# Designing a nanobody against a DUF4304 domain-containing protein

The target was the DUF4304 domain-containing protein from Sphingomonas sp. LM7.

Target sequence: MESKFKQVLAATSTTLKAAGFTKRGTSFRRKYDDNIAIIDFQKSTDNSAQALKFTINLGVISSKLLSRWDPEKLPSKQTVWEAPLRERIGTLAYGEDRWWTVTSNEPVSAIENEVTNLIETCAVPFLDQHQSDNALIAMWKRGNSPGLTEGQRVRNLSLLEGAN

Starting nanobody, numbered sequentially along the chain: QVQLQESGGGLVQAGGSLRLSCAASGTTFRIDEMGWYRQAPGKEREFVAAISWDRFTFYADSVKGRFTISRDNAKNTVYLQMNSLKPEDTAVYYCAVEIPRQNSIRYEDYWGQGTQVTVSS

Predicted complex (target, then binder):
């Protein structure tokens, strides 16, 4: 099952490398200016010997915003869990959370095809659109805040605009 | 469910001080961020200050140097010490807390009812 999960990672790698991402463990990262886009493959804590479940998280790290939180933290060491833009790929594509189950008894090709398509048509375009600080500010001013609470949106907007 | 109890608001003359408190109850999850927001009549809610679990602090520029946020993690309580108050600080002050969902990159926020702070000239 772990080898089938690695096949899913490998299947997406060509598209992601062409889009400027570098693989780091189960995550893919791309720098634009000082900001970092992240595509993160998250394994479930509910896995068994017969089944591995995973989902995909998207994120953008703003270096300016991070410096307002803690100037000693390096953007390159942050994960999607600290990102001020955070979204599940299923919510983006389908409007609801999406998990894939890899089993020893089934080929992984259908999962590879779905995941590769979602990354190419949904994940990468979403990150392209929102990777800049100006795009984040504009989105938060409209009241659109994927993965954030209202408090997080108001705070992040205040801190990021204040850094300009 | 999560409940927030705010206290410490009131009327004070310009140059004076107030201390706000907000205690969170009804959760066993770690509260990641606790913060204060304010809203004056006819204005949008604005950020005042926030503090992380690890006690990193964040302040709006308009209050930096005058306000100090702190938290007691054992009591799930956040405090806002407000010094050198100005008439422009007059607003309803809201406490908010951020709690992560299990196995998710999403958070839930919870808001207090608000406490009035009035600074007279």
């Amino acid at each position: 099952m772990e080898s089938k999960f690695k096949q899913v990672l490998a299947a997406t790698s060509t598209t992601l490398k062409a889009a400027g991402f570098t693989k780091r463990g189960t995550s893919f990262r791309r720098k634009y200016d000082d900001n970092i886009a992240i595509i993160d493959f998250q394994k479930s804590t509910d896995n068994s010997a017969q089944a591995l479940k995973f989902t995909i998280n998207l994120g953008v790290i703003s270096s300016k915003l991070l410096s307002r939180w803690d100037p000693e933290k390096l953007p390159s060491k942050q994960t999607v869990w600290e990102a001020p833009l955070r979204e599940r790929i299923g919510t983006l594509a389908y409007g609801e959370d999406r998990w894939w189950t890899v089993t020893s008894n089934e080929p992984v090709s259908a999962i590879e095809n779905e995941v590769t398509n979602l990354i190419e048509t949904c994940a990468v375009p979403f990150l392209d659109q929102h990777q800049s600080d100006n795009a984040l500010i504009a989105m938060w001013k409209r009241g659109n805040s994927p993965g954030l609470t209202e408090g997080q949106r108001v705070r992040n907007l205040s801190l990021l605009e204040g850094a300009n | 469910q999560v409940q927030l109890q705010e206290s410490g608001g009131g009327l004070v003359q310009a140059g004076g001080s107030l201390r706000l408190s907000c205690a969170a109850s009804g959760t066993t999850f770690r509260i990641d961020e606790m913060g204060w927001y304010r809203q004056a009549p006819g204005k949008e809610r604005e950020f005042v200050a926030a503090i992380s679990w690890d006690r990193f602090t964040f302040y709006a520029d308009s209050v930096k140097g005058r306000f100090t946020i702190s938290r007691d993690n054992a009591k799930n309580t956040v405090y806002l010490q407000m010094n050198s108050l100005k008439p422009e600080d007059t607003a309803v002050y809201y406490c908010a807390v951020e709690i992560p969902r299990q196995n998710s990159i999403r958070y839930e926020d919870y808001w207090g009812q608000g406490t009035q702070v009035t600074v007279s000239s």

All structures, and all judgments of whether binding rose, fell or held, came from computation rather than measurement.

Round 1. Y107H replaced a tyrosine in the binder's CDR3 that lay against target R86 and Q152. The variant was a poorer predicted binder, and the starting design remained the parent. Histidine only grazed target G147, T149 and Q152, and a salt bridge from binder D61 to target R68 disappeared. The smaller, more polar ring probably covered this surface less well.

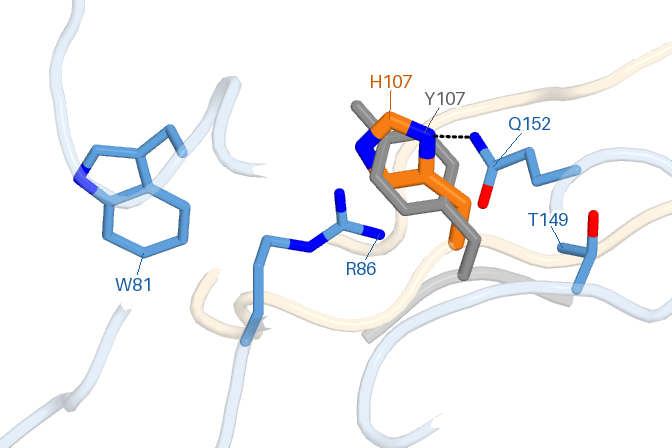
Y107H near target R86, T149 and Q152, with the old side chain gray, the new one orange and target residues blue. In every panel, a dashed line is a polar contact in that particular model; the text follows the consensus of the predictions, so the two can differ.

Round 2. S104L and E108H changed two CDR3 residues on the fringe of the interface: the serine brushed target W81 and R88, and the glutamate brushed target T149. The modelled interface deteriorated sharply. Neither new residue held a contact, while binder I105 lost its packing on target E87 and binder R106 lost its salt bridge to it. The pair may have disturbed the loop around these neighbours.

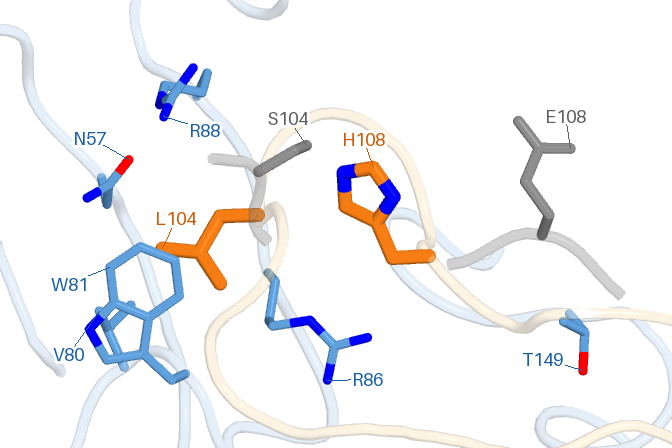
S104L and E108H, shown with target W81, R86, R88 and T149.

Round 3. N103E and S104Y altered adjacent CDR3 positions. The asparagine had hydrogen-bonded to target T45 and made a backbone hydrogen bond with target R88, which the serine touched lightly along with W81. The pair was expected to reduce affinity. Glutamate made only glancing contacts, tyrosine merely skimmed target W81, and binder I105 again left target E87. Larger side chains apparently did not compensate for the lost hydrogen bonds.

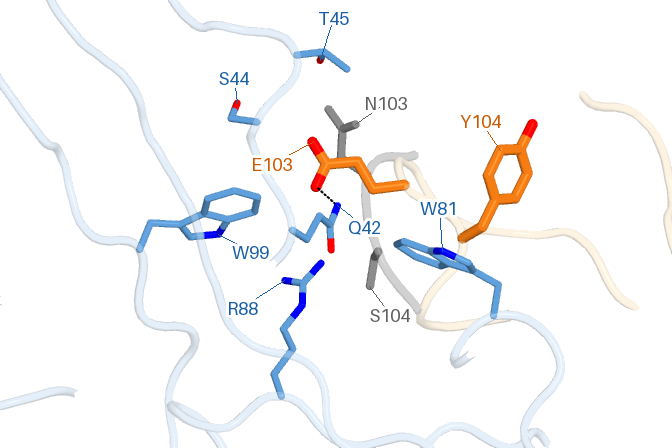
N103E and S104Y beside target T45, W81 and R88.

Round 4. F58A removed a CDR2 ring that rested on target W69 and L159. I105F replaced a CDR3 isoleucine that packed against target N57, W81, R86, E87 and R88, with a backbone hydrogen bond to R86. The modelled interface improved, and this variant became the parent. The pose shifted: binder A58 settled on the target helix at G151 and V154, binder E33 moved from target R155 to T149, and framework Y37 and F47 met target E150. Binder F105 kept the isoleucine's packing partners, though not its hydrogen bond. An aromatic ring plausibly suited the tryptophan and arginines there, while alanine may have let the helix approach, but their contributions could not be separated.

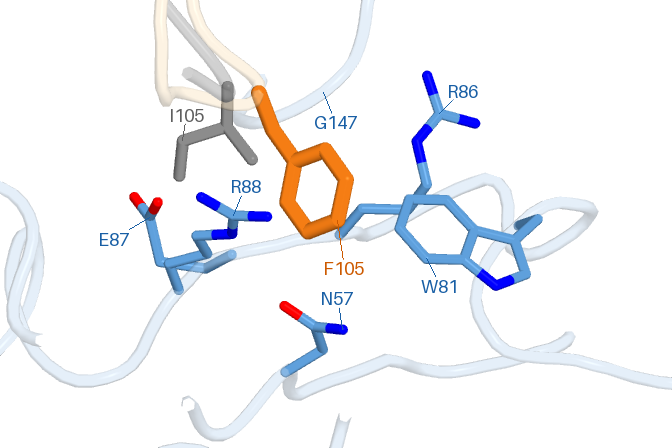
I105F among target N57, W81, R86, E87 and R88, with the old binder laid onto the new pose.

Round 5. N103H and Y107N replaced CDR3 residues that now packed on target D97 and on target L148 and T149, respectively. The result was a much poorer predicted binder. Histidine lay against target T45 instead, asparagine found no stable partner, and the salt bridge from binder R106 to target E87 was lost. Asparagine was probably too short and polar to stand in for the tyrosine, although the histidine may also have contributed.

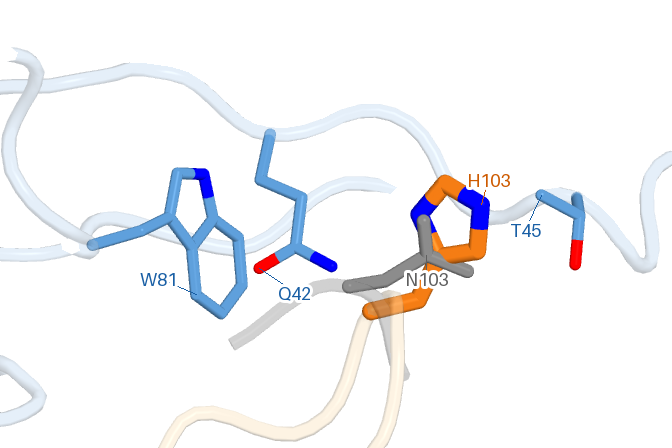
N103H with target Q42, T45 and W81, with the old binder laid onto the new pose.

Round 6. Y107L exchanged the tyrosine lying on the target loop at L148 and T149 for an aliphatic side chain. This was expected to reduce affinity. Leucine packed on the same residues, so the contacts alone did not explain the loss. A broad, flat ring may fit this loop better than a branched chain.

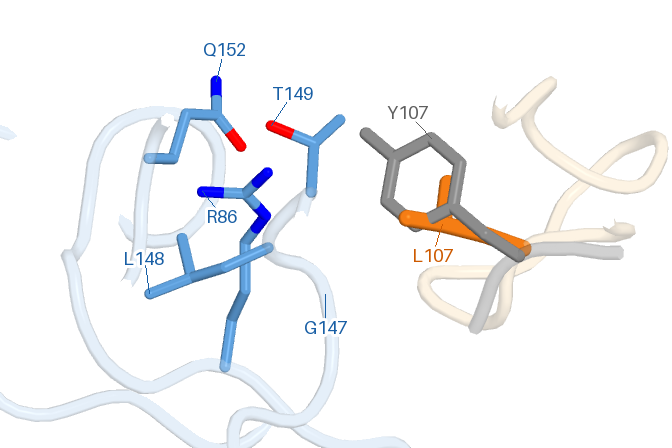
Y107L against target G147, L148 and T149.

Round 7. E98Q removed the charge from a CDR3 glutamate that packed on target T149 and hydrogen-bonded to the backbone of target E150. Predicted affinity was essentially unchanged, and the round 4 parent stayed. Glutamine preserved both interactions, and binder F56 picked up target K73. Shape and hydrogen bonding therefore seemed to matter more than charge at position 98.

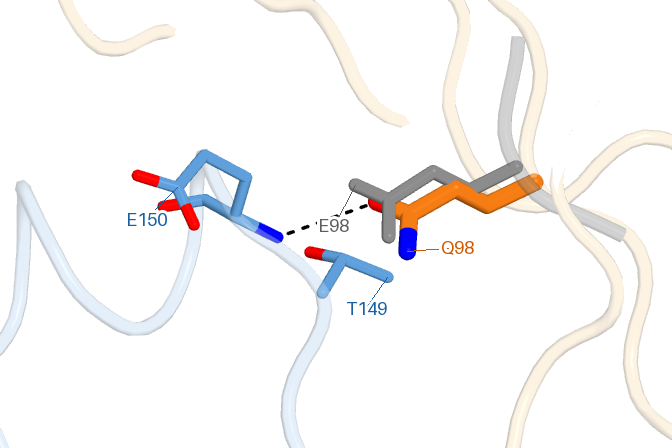
E98Q next to target T149 and E150.

Round 8. F105P and Y107H replaced both the phenylalanine set against target N57, W81 and R86 to R88 and the tyrosine on target L148 and T149. The modelled interface deteriorated greatly. Proline made a backbone hydrogen bond with target R86 but no longer reached E87 or R88, and histidine only brushed target R86 and G147. Reduced packing at both sites was the likely cause.

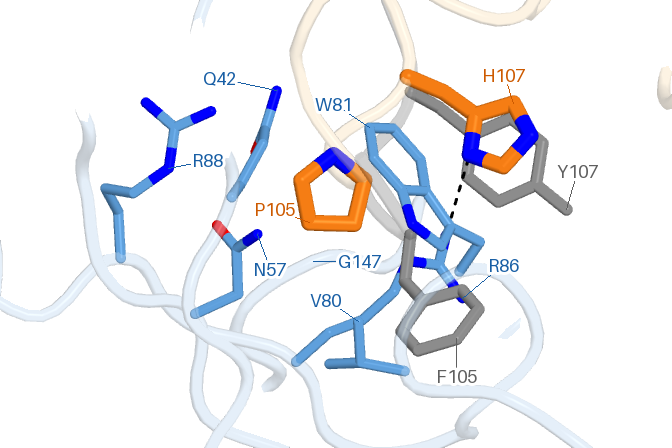
F105P and Y107H with target W81, R86, R88 and G147, with the old binder laid onto the new pose.

Round 9. N103G and S104G stripped the side chains from an asparagine that packed on target D97 and a serine that grazed target R88 and T91. The pair was expected to enhance affinity and was carried forward in the new parent. Binder G103 touched target W81 only faintly, but G104 formed a backbone hydrogen bond with target R86. Binder Q102 took over the contact with target D97, and binder Y107 extended to target G147. Glycine allows backbone angles that other residues disfavor, which may have helped CDR3 settle against the target strand.

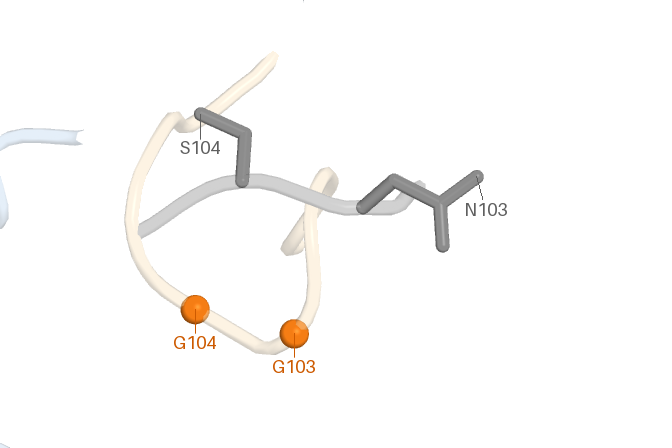
N103G and S104G, with the old binder laid onto the new pose and no target residue close enough to be drawn.

Round 10. F105L and Y107H changed the phenylalanine, whose partners now included target V80, and the tyrosine spanning target G147 to T149. Together they gave a far poorer predicted binder. Leucine retained target N57, W81 and R86 but lost V80, E87 and R88, while histidine kept only target T149. As in round 8, the smaller side chains probably left too much surface uncovered.

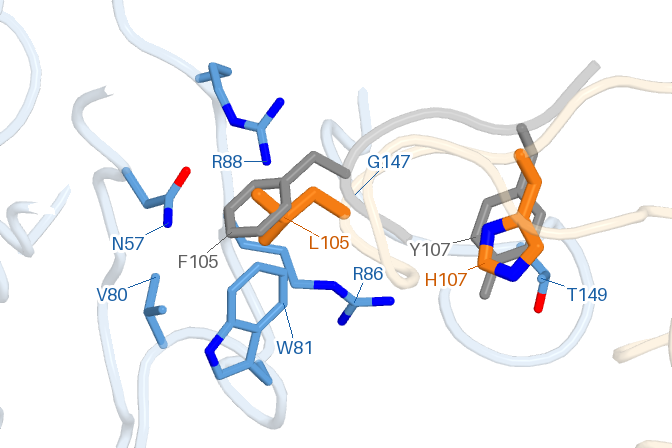
F105L and Y107H near target V80, W81, R86, R88 and T149.

Round 11. G104S restored serine where the glycine's backbone bonded to target R86, and Y107R replaced the ring on target G147 to T149. Affinity was expected to fall steeply. Serine held no lasting contact. Arginine packed on target T149 and hydrogen-bonded to the backbone of G147, but brought positive charge close to target R86. Repulsion and the lost backbone bond at position 104 could both have contributed.

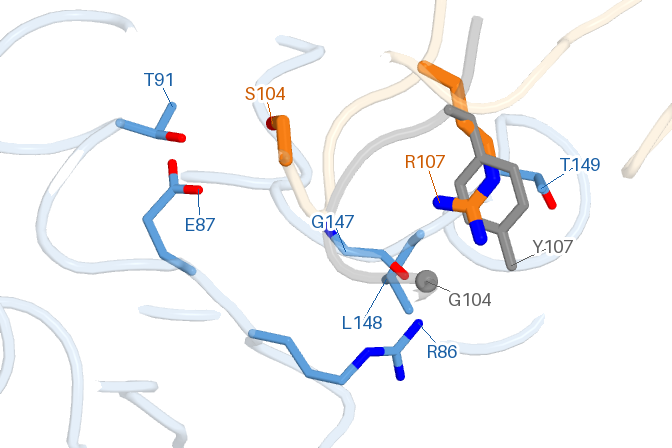
G104S and Y107R with target R86, G147, L148 and T149.

Round 12. Q102D shortened and charged the CDR3 residue that rested on target D97. The variant was a better predicted binder and became the parent. Aspartate still packed on target D97, despite their like charges, and gained a backbone hydrogen bond with target R88. This extra tie to the strand, perhaps helped by the arginine's positive charge, apparently outweighed the repulsion.

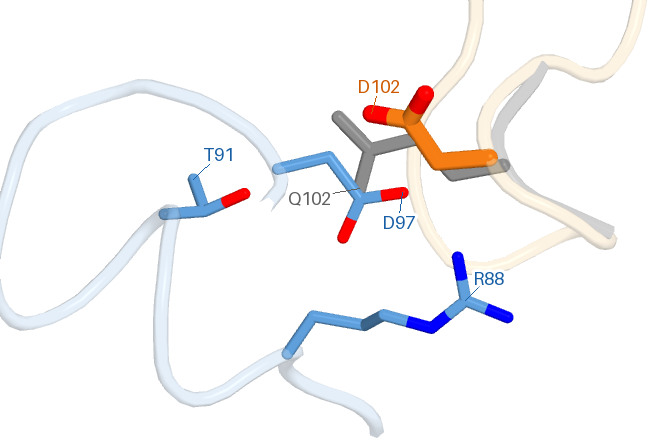
Q102D beside target R88, T91 and D97.

Round 13. S52T changed a CDR2 serine with no stable target contact, while Y107H replaced the tyrosine on target G147 to T149. The modelled interface was about as good as before, and the parent was kept. Threonine grazed target Q152, histidine packed only on target T149, and binder G104 lost its bond to target R86. Binder F56 gained packing on target W69, which may have offset these losses.

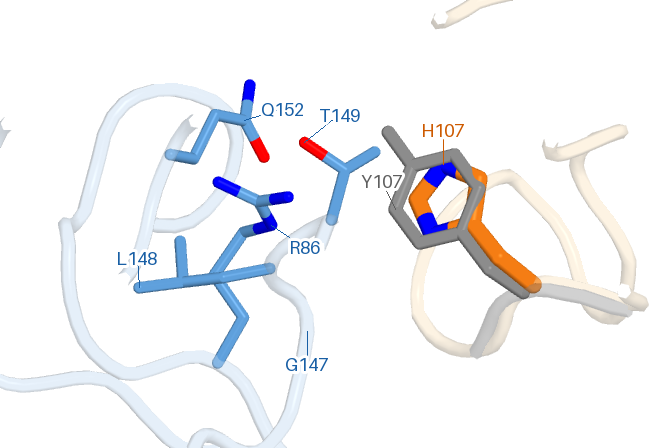
Y107H with target R86, G147, L148, T149 and Q152.

Round 14. Y59L replaced a CDR2 tyrosine that skimmed target V154, and G104Q replaced the glycine bonded to target R86. The modelled interface deteriorated. Both contacts survived, so that bond did not strictly require glycine. Binder D102 traded its backbone bond with target R88 for a salt bridge, binder E33 lost its bond to the backbone of target E150, and binder F56 left target K73. These scattered losses seemingly outweighed the new ion pair.

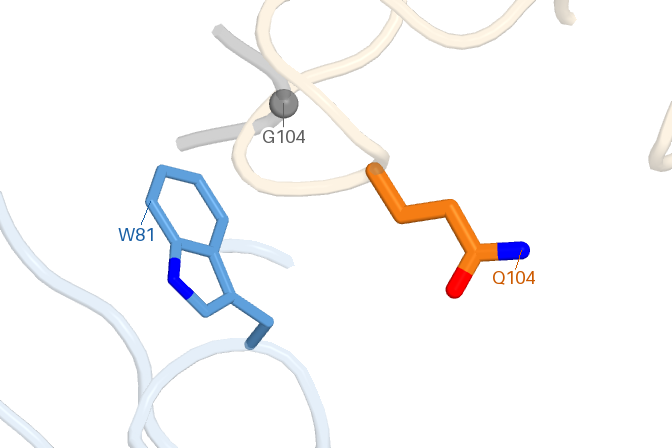
G104Q shown with target W81.

Round 15. Y107H, at the tyrosine covering target G147 to T149, was paired with D109E, at a CDR3 aspartate lacking any steady partner. The variant was a comparable predicted binder and did not displace the parent. Glutamate also stayed unengaged. As in round 13, histidine kept only target T149, binder G104 lost its bond to target R86, and binder F56 gained target W69. The cost of histidine thus appeared to depend on the surrounding design.

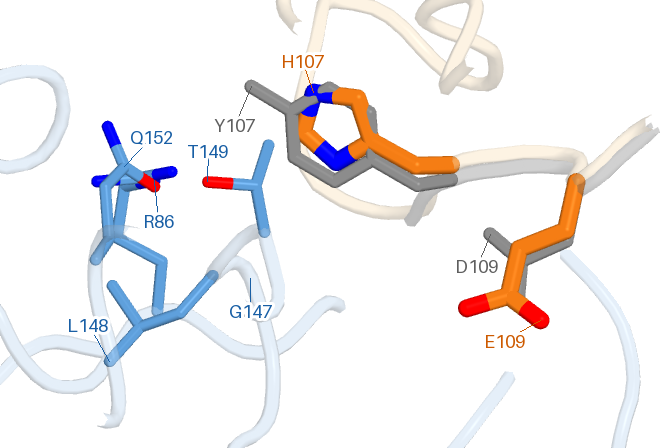
Y107H and D109E, shown with target R86, G147, L148 and T149.

The best design overall came from round 12 and carried F58A, Q102D, N103G, S104G and I105F. It was a far better predicted binder than the starting nanobody, with a confidently modelled interface.

Final sequence: QVQLQESGGGLVQAGGSLRLSCAASGTTFRIDEMGWYRQAPGKEREFVAAISWDRFTAYADSVKGRFTISRDNAKNTVYLQMNSLKPEDTAVYYCAVEIPRDGGFRYEDYWGQGTQVTVSS

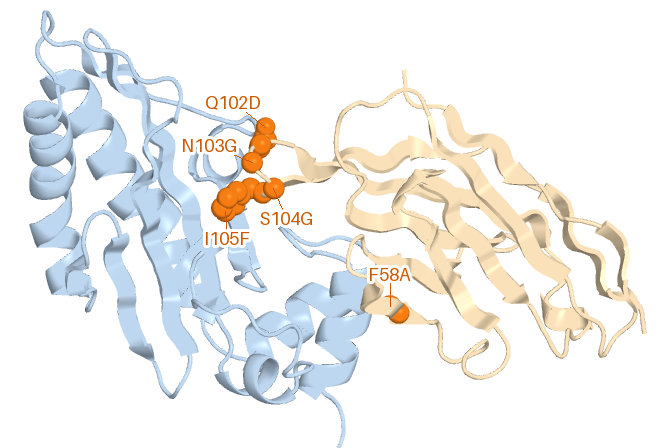
The whole final complex, with the target pale blue, the binder pale orange and side chains that differ from the start as orange spheres.

Taken together, the predictions favored a binder that engaged two patches. At the first, target V80, W81 and the R86 to R88 strand were best met by phenylalanine at binder position 105, preceded by aspartate at 102 and glycines at 103 and 104, with backbone hydrogen bonds tying the loop to the strand. At the second, target G147 to V154, the preferred arrangement had tyrosine at binder 107, glutamate or glutamine at 98, and alanine at 58, supported by binder E33, Y37 and F47. The preferences at 58, 103, 104 and 105 rested on paired substitutions.

The predictions argued against larger side chains at binder 103 and 104, proline or leucine at 105, and leucine, asparagine or arginine at 107, although of these only leucine at 107 was tested alone. Histidine at 107 was tolerated only in the most improved background and never brought a predicted gain.